Varying a minibinder against a DNA methyltransferase domain protein

The target is a methylated-DNA-[protein]-cysteine S-methyltransferase DNA binding domain-containing protein from unclassified Caldisericota, possibly represented here by a single domain.

Target sequence: MLYCVNYFGLELSVYVKDDMILKTSFSQNCKGIKNSGFQKDFEKFVLGDRKALNFTLGNIDDRLRKVYLKAIEIPYGFVSSYGDISLSIFGNKKYSRFVGYAMSVNHLPIIVPCHRVVNCNGSIGGFSSPIEIKLKLLGIEKVKVVNGKIGKAFFAHI

Starting binder sequence: MSVEELFEEIKKFWEKLFGGISLENFFDEEDLKEMTAEELIDIARLSFELIMFQIRFLTDDEEEYEKLYEKGKKFLEKFEEWIKEKFSA

Predicted complex (target, then binder):
């Protein structure tokens, strides 16, 4: 079932099967169902209430799953770096570009908060969607971007 | 064979495996030059799984996906054998 939800003024397409979210995407013209009950269930899910609705990454490589789950640990209003995720999952920073690629192909934006993953020097880095969406999401979360960089006070230890 | 020559061959083999997606999209060249054979095999396996995950996202044809996955696995095995030969010599 395809639903359309509002996320802080952004339209998000949400693909659901058996109360499990399988895929999300930002859409300019969502063809799904607009339902106030689902909108509320999605809002509760985002806040951590998984009783009515949950998500799945599906059948993926165990280490790739760990990369996405590590990104989920980044709290709202904070960021982490590709290098720090690489270090946490692989024991070194050699996998930073791999982590960046994984974020660029993330098919559960918002749920897996790829917009919260940036370069260690604070520069925004790449993104699978237009960079404007990443900047909008960071702005919604009150993460300040000054001259294309995010200050160290916004970096979470994960 | 020099380290540079070996990595040019790795890049060529990689581009055949992944339809022109460059190894540098996934890893820094200087880091690759310091990797062991086992590490190179491991990153090839991991990168293959990520690319197949991306393709899984882009297609609904289960049978075509499984064919592509199996073809890629066979090619990856050839890459692994080739790496083991090069590092054992």
């Amino acid at each position: 079932m395809l639903y359309c939800v509002n996320y802080f003024g952004l339209e998000l397409s949400v693909y659901v099967k058996d109360d499990m979210i399988l895929k999300t995407s930002f859409s300019q013209n969502c063809k799904g169902i607009k339902n106030s009950g689902f909108q509320k269930d999605f809002e509760k899910f985002v806040l951590g209430d998984r009783k009515a609705l949950n998500f799945t990454l599906g059948n993926i490589d165990d280490r790739l799953r760990k990369v996405y789950l590590k990104a989920i640990e980044i709290p709202y209003g904070f960021v982490s770096s590709y290098g720090d995720i690489s270090l946490s999952i692989f024991g070194n920073k050699k996998y930073s570009r791999f982590v960046g690629y994984a974020m660029s192909v993330n098919h559960l934006p918002i749920i897996v908060p790829c917009h919260r993953v940036v370069n260690c020097n604070g520069s925004i880095g790449g993104f699978s969607s237009p960079i404007e969406i990443k900047l909008k999401l960071l702005g919604i979360e009150k993460v300040k971007v000054v001259n294309g960089k995010i200050g160290k006070a916004f970096f979470a230890h994960i | 064979m020099s380290v540079e020559e070996l990595f040019e061959e790795i890049k060529k083999f990689w581009e055949k495996l992944f339809g022109g997606i460059s190894l540098e999209n996934f890893f820094d060249e200087e880091d690759l030059k310091e990797m062991t054979a086992e590490e190179l095999i491991d990153i090839a396996r991991l990168s293959f799984e990520l690319i197949m995950f991306q393709i899984r996202f882009l297609t609904d044809d289960e049978e075509e996906y499984e064919k592509l996955y199996e073809k890629g696995k066979k090619f990856l095995e050839k890459f692994e054998e080739w790496i083991k030969e090069k590092f054992s010599a």

All structures and binding outcomes here are computed predictions, with no measured affinities behind them.

1. The first change is F26->Y, in a binder loop. F26 lies against the target's F98 and Y101 and makes a main-chain hydrogen bond with F98. Computed binding goes down. Tyrosine still meets both rings, but the hydrogen bond is gone and the binder's neighboring F27 leaves the target's Y95 and F98. The added hydroxyl may be awkward in this aromatic cluster, shifting the loop. The starting design remains the parent sequence.

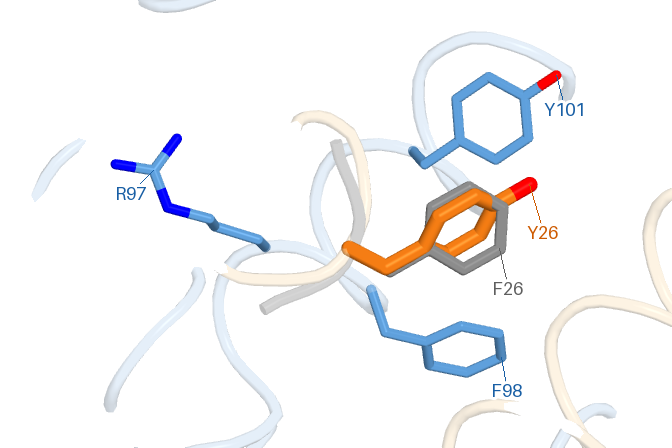
F26->Y near the target's R97, F98 and Y101, with the old side chain in gray, the new one in orange and target residues in blue. Dashes in these pictures mark polar contacts in a single prediction; the text follows the consensus of the predictions, so the two can differ.

2. I43->M alters a residue in the binder's third helix that rests on the target's Y95. This variant's computed binding goes down, so isoleucine stays. Methionine also reaches Y95, and the binder's E39 gains a salt bridge to the target's K94, but F27 again loses its aromatic partners. A flexible, unbranched chain probably supports this corner less well than compact isoleucine.

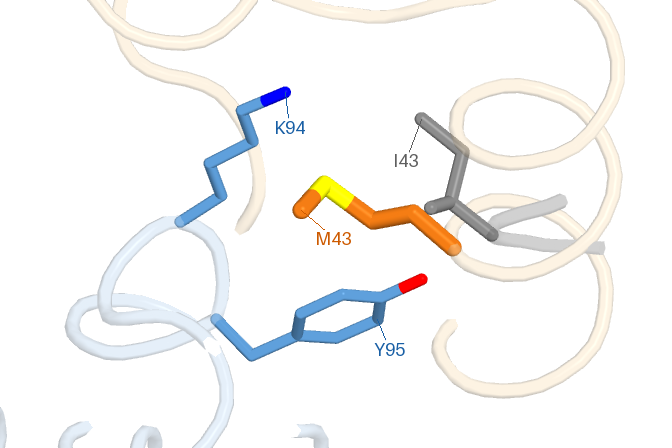
I43->M beside the target's K94 and Y95.

3. Further along that helix, L50 sits among the target's L64, F98, Y101 and A102, and the change is L50->W. Computed binding goes down sharply. The model no longer places the binder with confidence, so there are no reliable new contacts to read. Most likely the indole is too large for a hydrophobic hollow that leucine already fills. The parent sequence keeps L50.

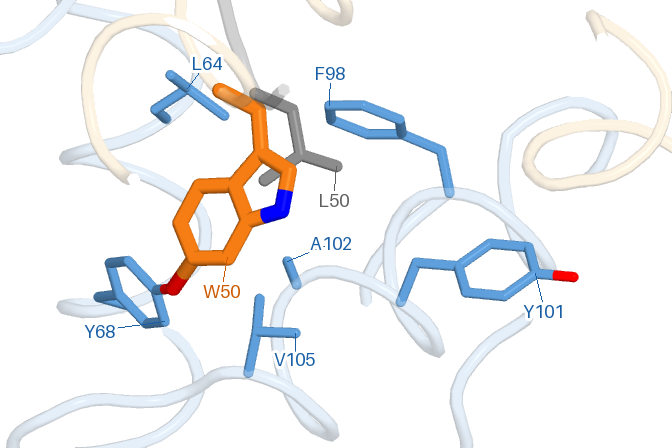
L50->W with the target's L64, Y68, F98, Y101, A102 and V105.

4. Back in the loop, F27->L replaces a ring that contacts the target's Y95 and F98. Computed binding hardly moves. Leucine only grazes the target's R97, while the binder's N25 comes against Y101 and its E34 and E39 form hydrogen bonds to K94 and N92. Either these additions compensate, or the F27 contacts are worth less than they appear. The change is not carried forward.

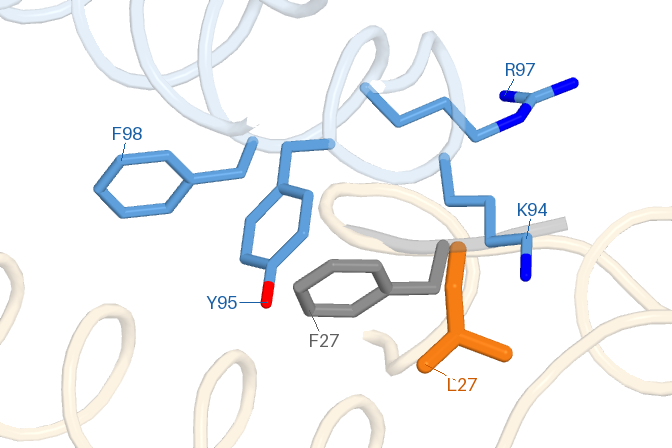
F27->L near the target's K94, Y95, R97 and F98.

5. L46->I tests a third-helix residue nestled against the target's R63, F90, Y95 and F98. The variant leaves computed binding essentially level. Isoleucine gives up Y95 but retains the other partners, suggesting that an aliphatic side chain of this volume can branch differently at little cost. The parent sequence stays as it is.

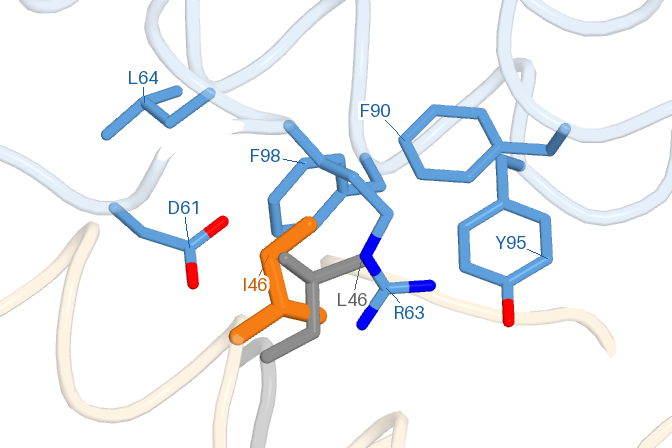
L46->I among the target's D61, R63, L64, F90, Y95 and F98.

6. The binder's F53, late in the third helix, covers the target's I60, L64, Y68 and H107. With F53->R, computed binding is about the same. Arginine still lies along I60 and H107, loses L64 and Y68, and forms a hydrogen bond to the backbone of the target's L57. Its long stem and that bond plausibly make up for the missing ring, although the loop contacts also rearrange. Phenylalanine is retained.

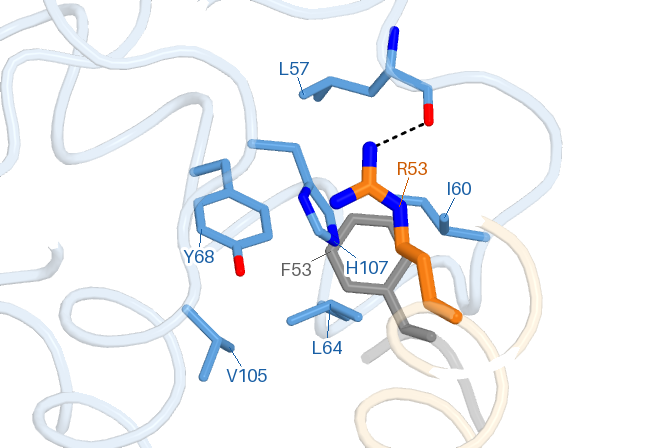
F53->R with the target's L57, I60, L64, Y68, V105 and H107.

7. L46->F returns to the leucine seated against the target's R63, F90, Y95 and F98. Here computed binding goes down by a wide margin. The ring touches the target's D61 and loses Y95, the binder's F26 loses its main-chain bond, and F27 comes away from Y95 and F98. Since isoleucine also loses Y95 without penalty, the likelier problem is bulk, with the ring disturbing the fit around it. The variant is dropped.

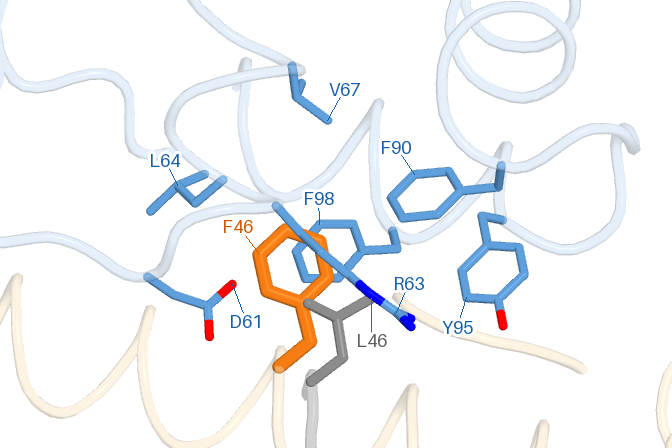
L46->F among the target's D61, R63, L64, V67, F90, Y95 and F98.

8. Next comes I43->F, again at the binder residue resting on the target's Y95. The result is a steep drop in computed binding. Phenylalanine makes only glancing contact with Y95, and the binder's F27 loses F98. New polar links from the binder's E39 to K94 and D42 to Y95 do not rescue it. As with methionine, the site seems to favor isoleucine's compact shape, and I43 stays.

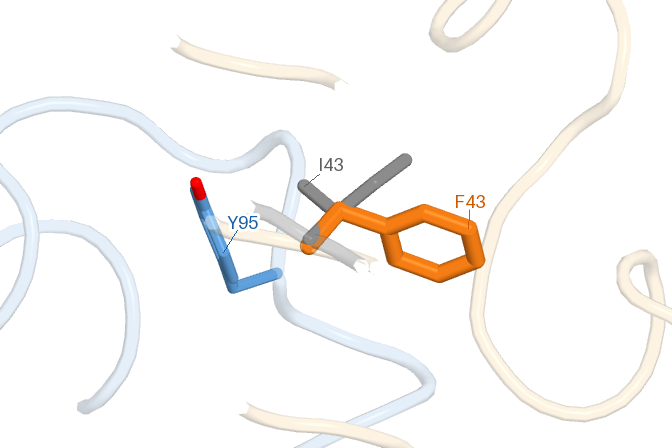
I43->F beside the target's Y95.

9. F13->R falls in the binder's first helix, where the phenylalanine has no stable contact with the target. Computed binding goes up, and this variant becomes the parent sequence. Arginine makes no lasting contact either. Elsewhere, the binder's E34 and E39 engage the target's K94, while the E24 and F26 backbone bonds and the F27 contact with Y95 disappear. Similar shifts occur in poorer variants, so the contacts do not explain the gain. An indirect effect on the binder's fold or charge is possible.

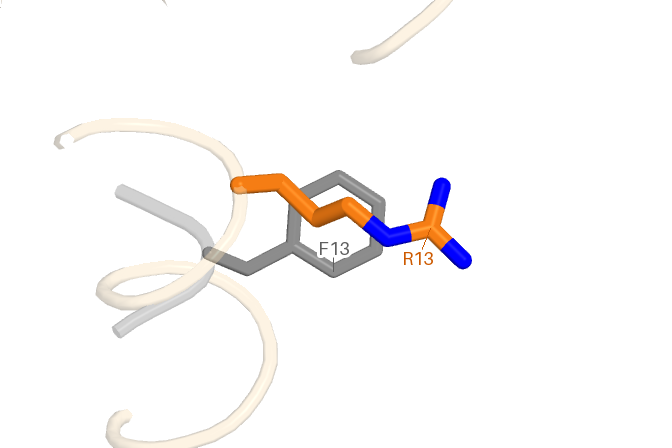
F13->R, with no target residue close enough to be drawn.

10. On this new parent sequence, I51->V shortens a third-helix residue that just brushes the target's Y101. There is no appreciable difference in computed binding. Valine brushes Y101 too, and small gains and losses appear around the binder's loop and second helix. The extra carbon probably buries little target surface. The change is not kept.

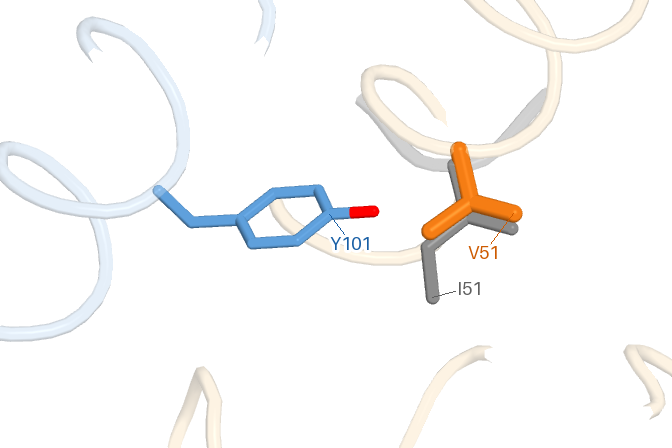
I51->V near the target's Y101.

11. Q54->E affects a third-helix glutamine that hydrogen-bonds to the target's Y101 and leans on V105. Down goes the computed binding, and the parent sequence keeps Q54. Glutamate preserves both interactions, so the contacts alone do not account for the loss. One reasonable inference is that a charged carboxylate pays more than a neutral amide to shed water beside these largely nonpolar residues.

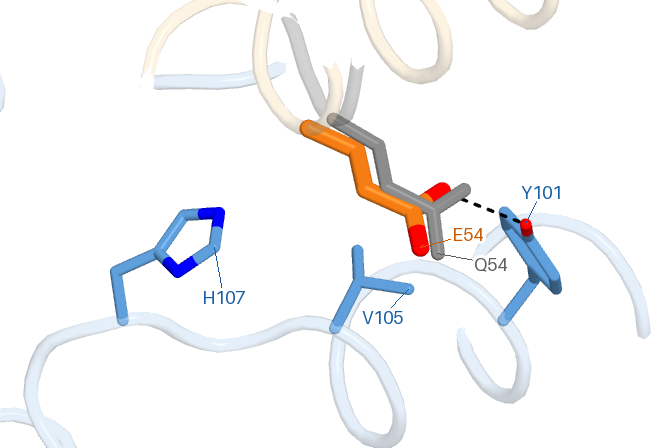
Q54->E with the target's Y101, V105 and H107.

12. In the current parent sequence, I43 touches the target's K94 as well as Y95, and the change is I43->L. Computed binding goes down. Leucine keeps Y95 but trades K94 for F98, and the binder's D31 and D42 lose their packing against K94 and Y95, respectively. With methionine, phenylalanine and leucine all falling short, isoleucine's branch close to the backbone looks like the useful feature. I43 is retained.

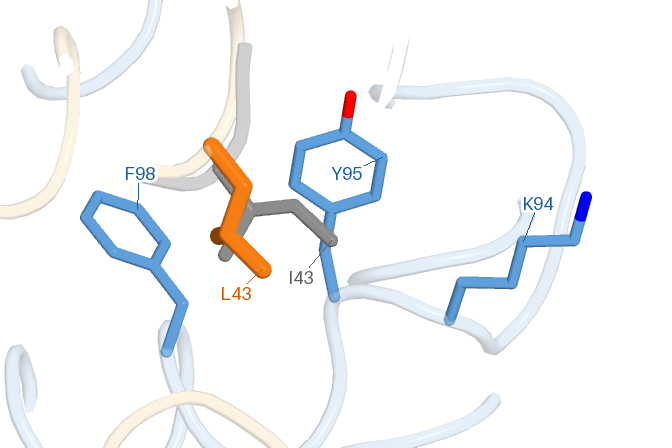
I43->L beside the target's K94, Y95 and F98.

13. E34->Q removes a charge from the binder's second helix, at a residue linked to the target's K94 by a backbone hydrogen bond. With this change computed binding goes up, giving a new parent sequence that carries both R13 and Q34. Glutamine has no persistent target contact, and the binder's E39 also lets go of K94. Meanwhile the loop engages, with E24 making a backbone bond to the target's R97, N25 meeting Y101, and F26 regaining its main-chain bond to F98. Weakening the pull toward K94 may let the loop settle, though that is an inference.

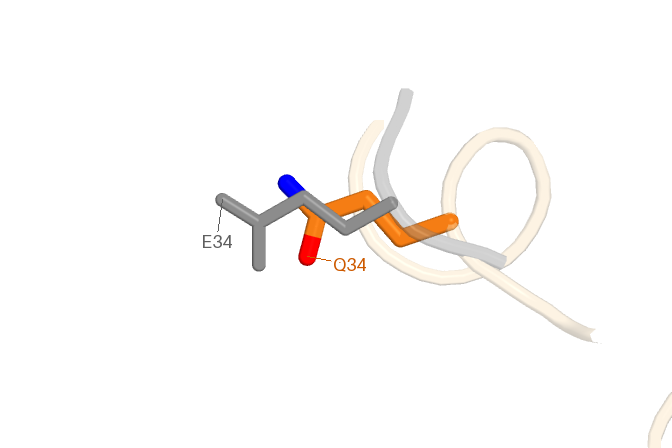
E34->Q, with the old binder laid onto the new pose and no target residue close enough to be drawn.

14. The binder's R45 lies in the third helix and has no consistent partner on the target. After R45->Q, computed binding goes down, so arginine stays. Glutamine also stays clear of the target, and the only contact lost is a distant one, between the binder's F57 and the target's L22. That offers little explanation. Arginine may help stabilize its own acidic helix.

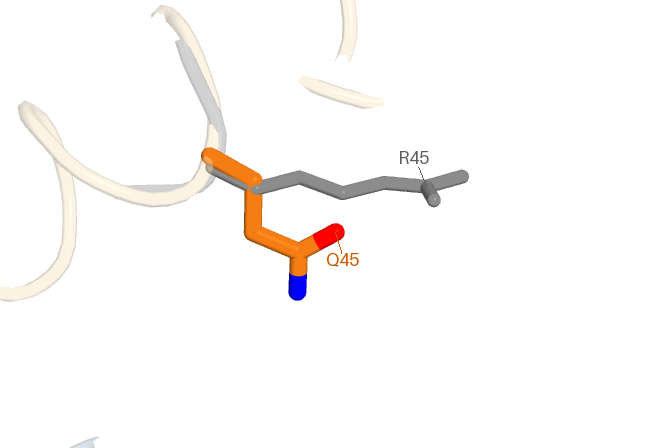
R45->Q, with no target residue close enough to be drawn.

15. F53->H revisits the binder ring that covers the target's I60, L64, Y68 and H107, at a position that now also makes a backbone hydrogen bond to H107. Computed binding goes down in this variant, which is set aside. Histidine keeps that bond and adds one to Y68, but it loses I60, and the binder's F57 slips off L22. Phenylalanine and arginine both reach I60, so a side chain long enough to do so may matter more than aromatic character.

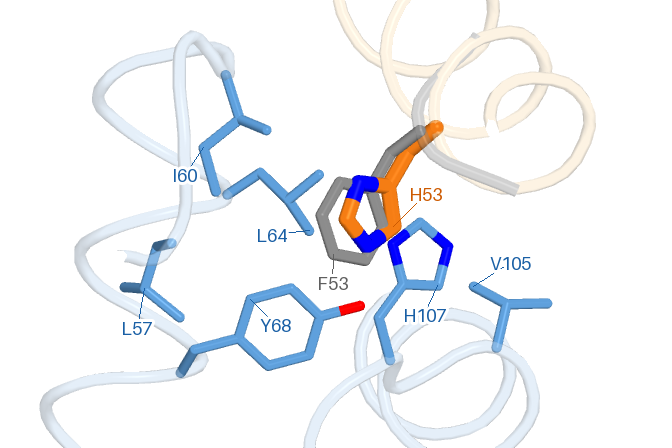
F53->H with the target's L57, I60, L64, Y68, V105 and H107.

The best design overall is variant 13, which carries F13->R and E34->Q. Its computed binding is higher than the starting design's, and its interface is predicted with confidence.

Final binder sequence: MSVEELFEEIKKRWEKLFGGISLENFFDEEDLKQMTAEELIDIARLSFELIMFQIRFLTDDEEEYEKLYEKGKKFLEKFEEWIKEKFSA

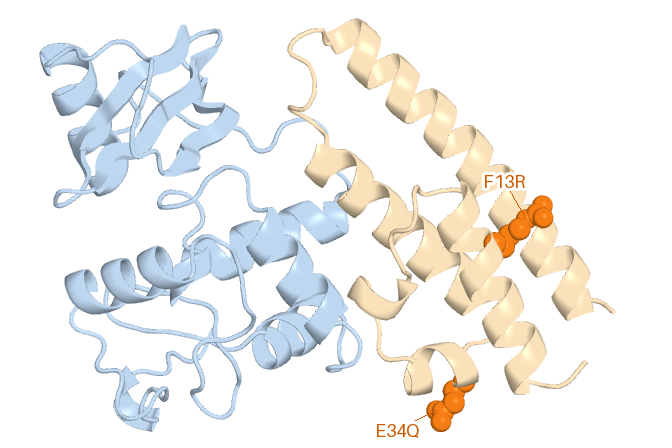
The final complex, with the target in pale blue, the binder in pale orange and the side chains that differ from the start as orange spheres.

For this target, the predictions favor a helix presenting closely fitted hydrophobic side chains. On the binder, that means isoleucine at 43 against the target's Y95, leucine or isoleucine at 46 against R63, F90 and F98, and leucine at 50 among L64, F98, Y101 and A102. Large aromatics at these positions are the clearest thing to avoid. Position 53 does best with a side chain that spans the target's I60 and H107, phenylalanine or arginine rather than histidine, and position 54 prefers neutral glutamine to glutamate beside Y101.

In the binder's loop, phenylalanine is favored over tyrosine at 26, while 27 tolerates leucine, much as the peripheral helix position 51 tolerates valine. The final model also has the binder's F57 against the target's Y15, L22, K23 and H107, and salt bridges from the binder's D28, D42 and E62 to the target's R97, R63 and K17, though none of these positions is varied. Finally, the predictions favor arginine at 13 and 45 and glutamine at 34, none of which holds a steady target contact, so residues outside the contact surface deserve attention too.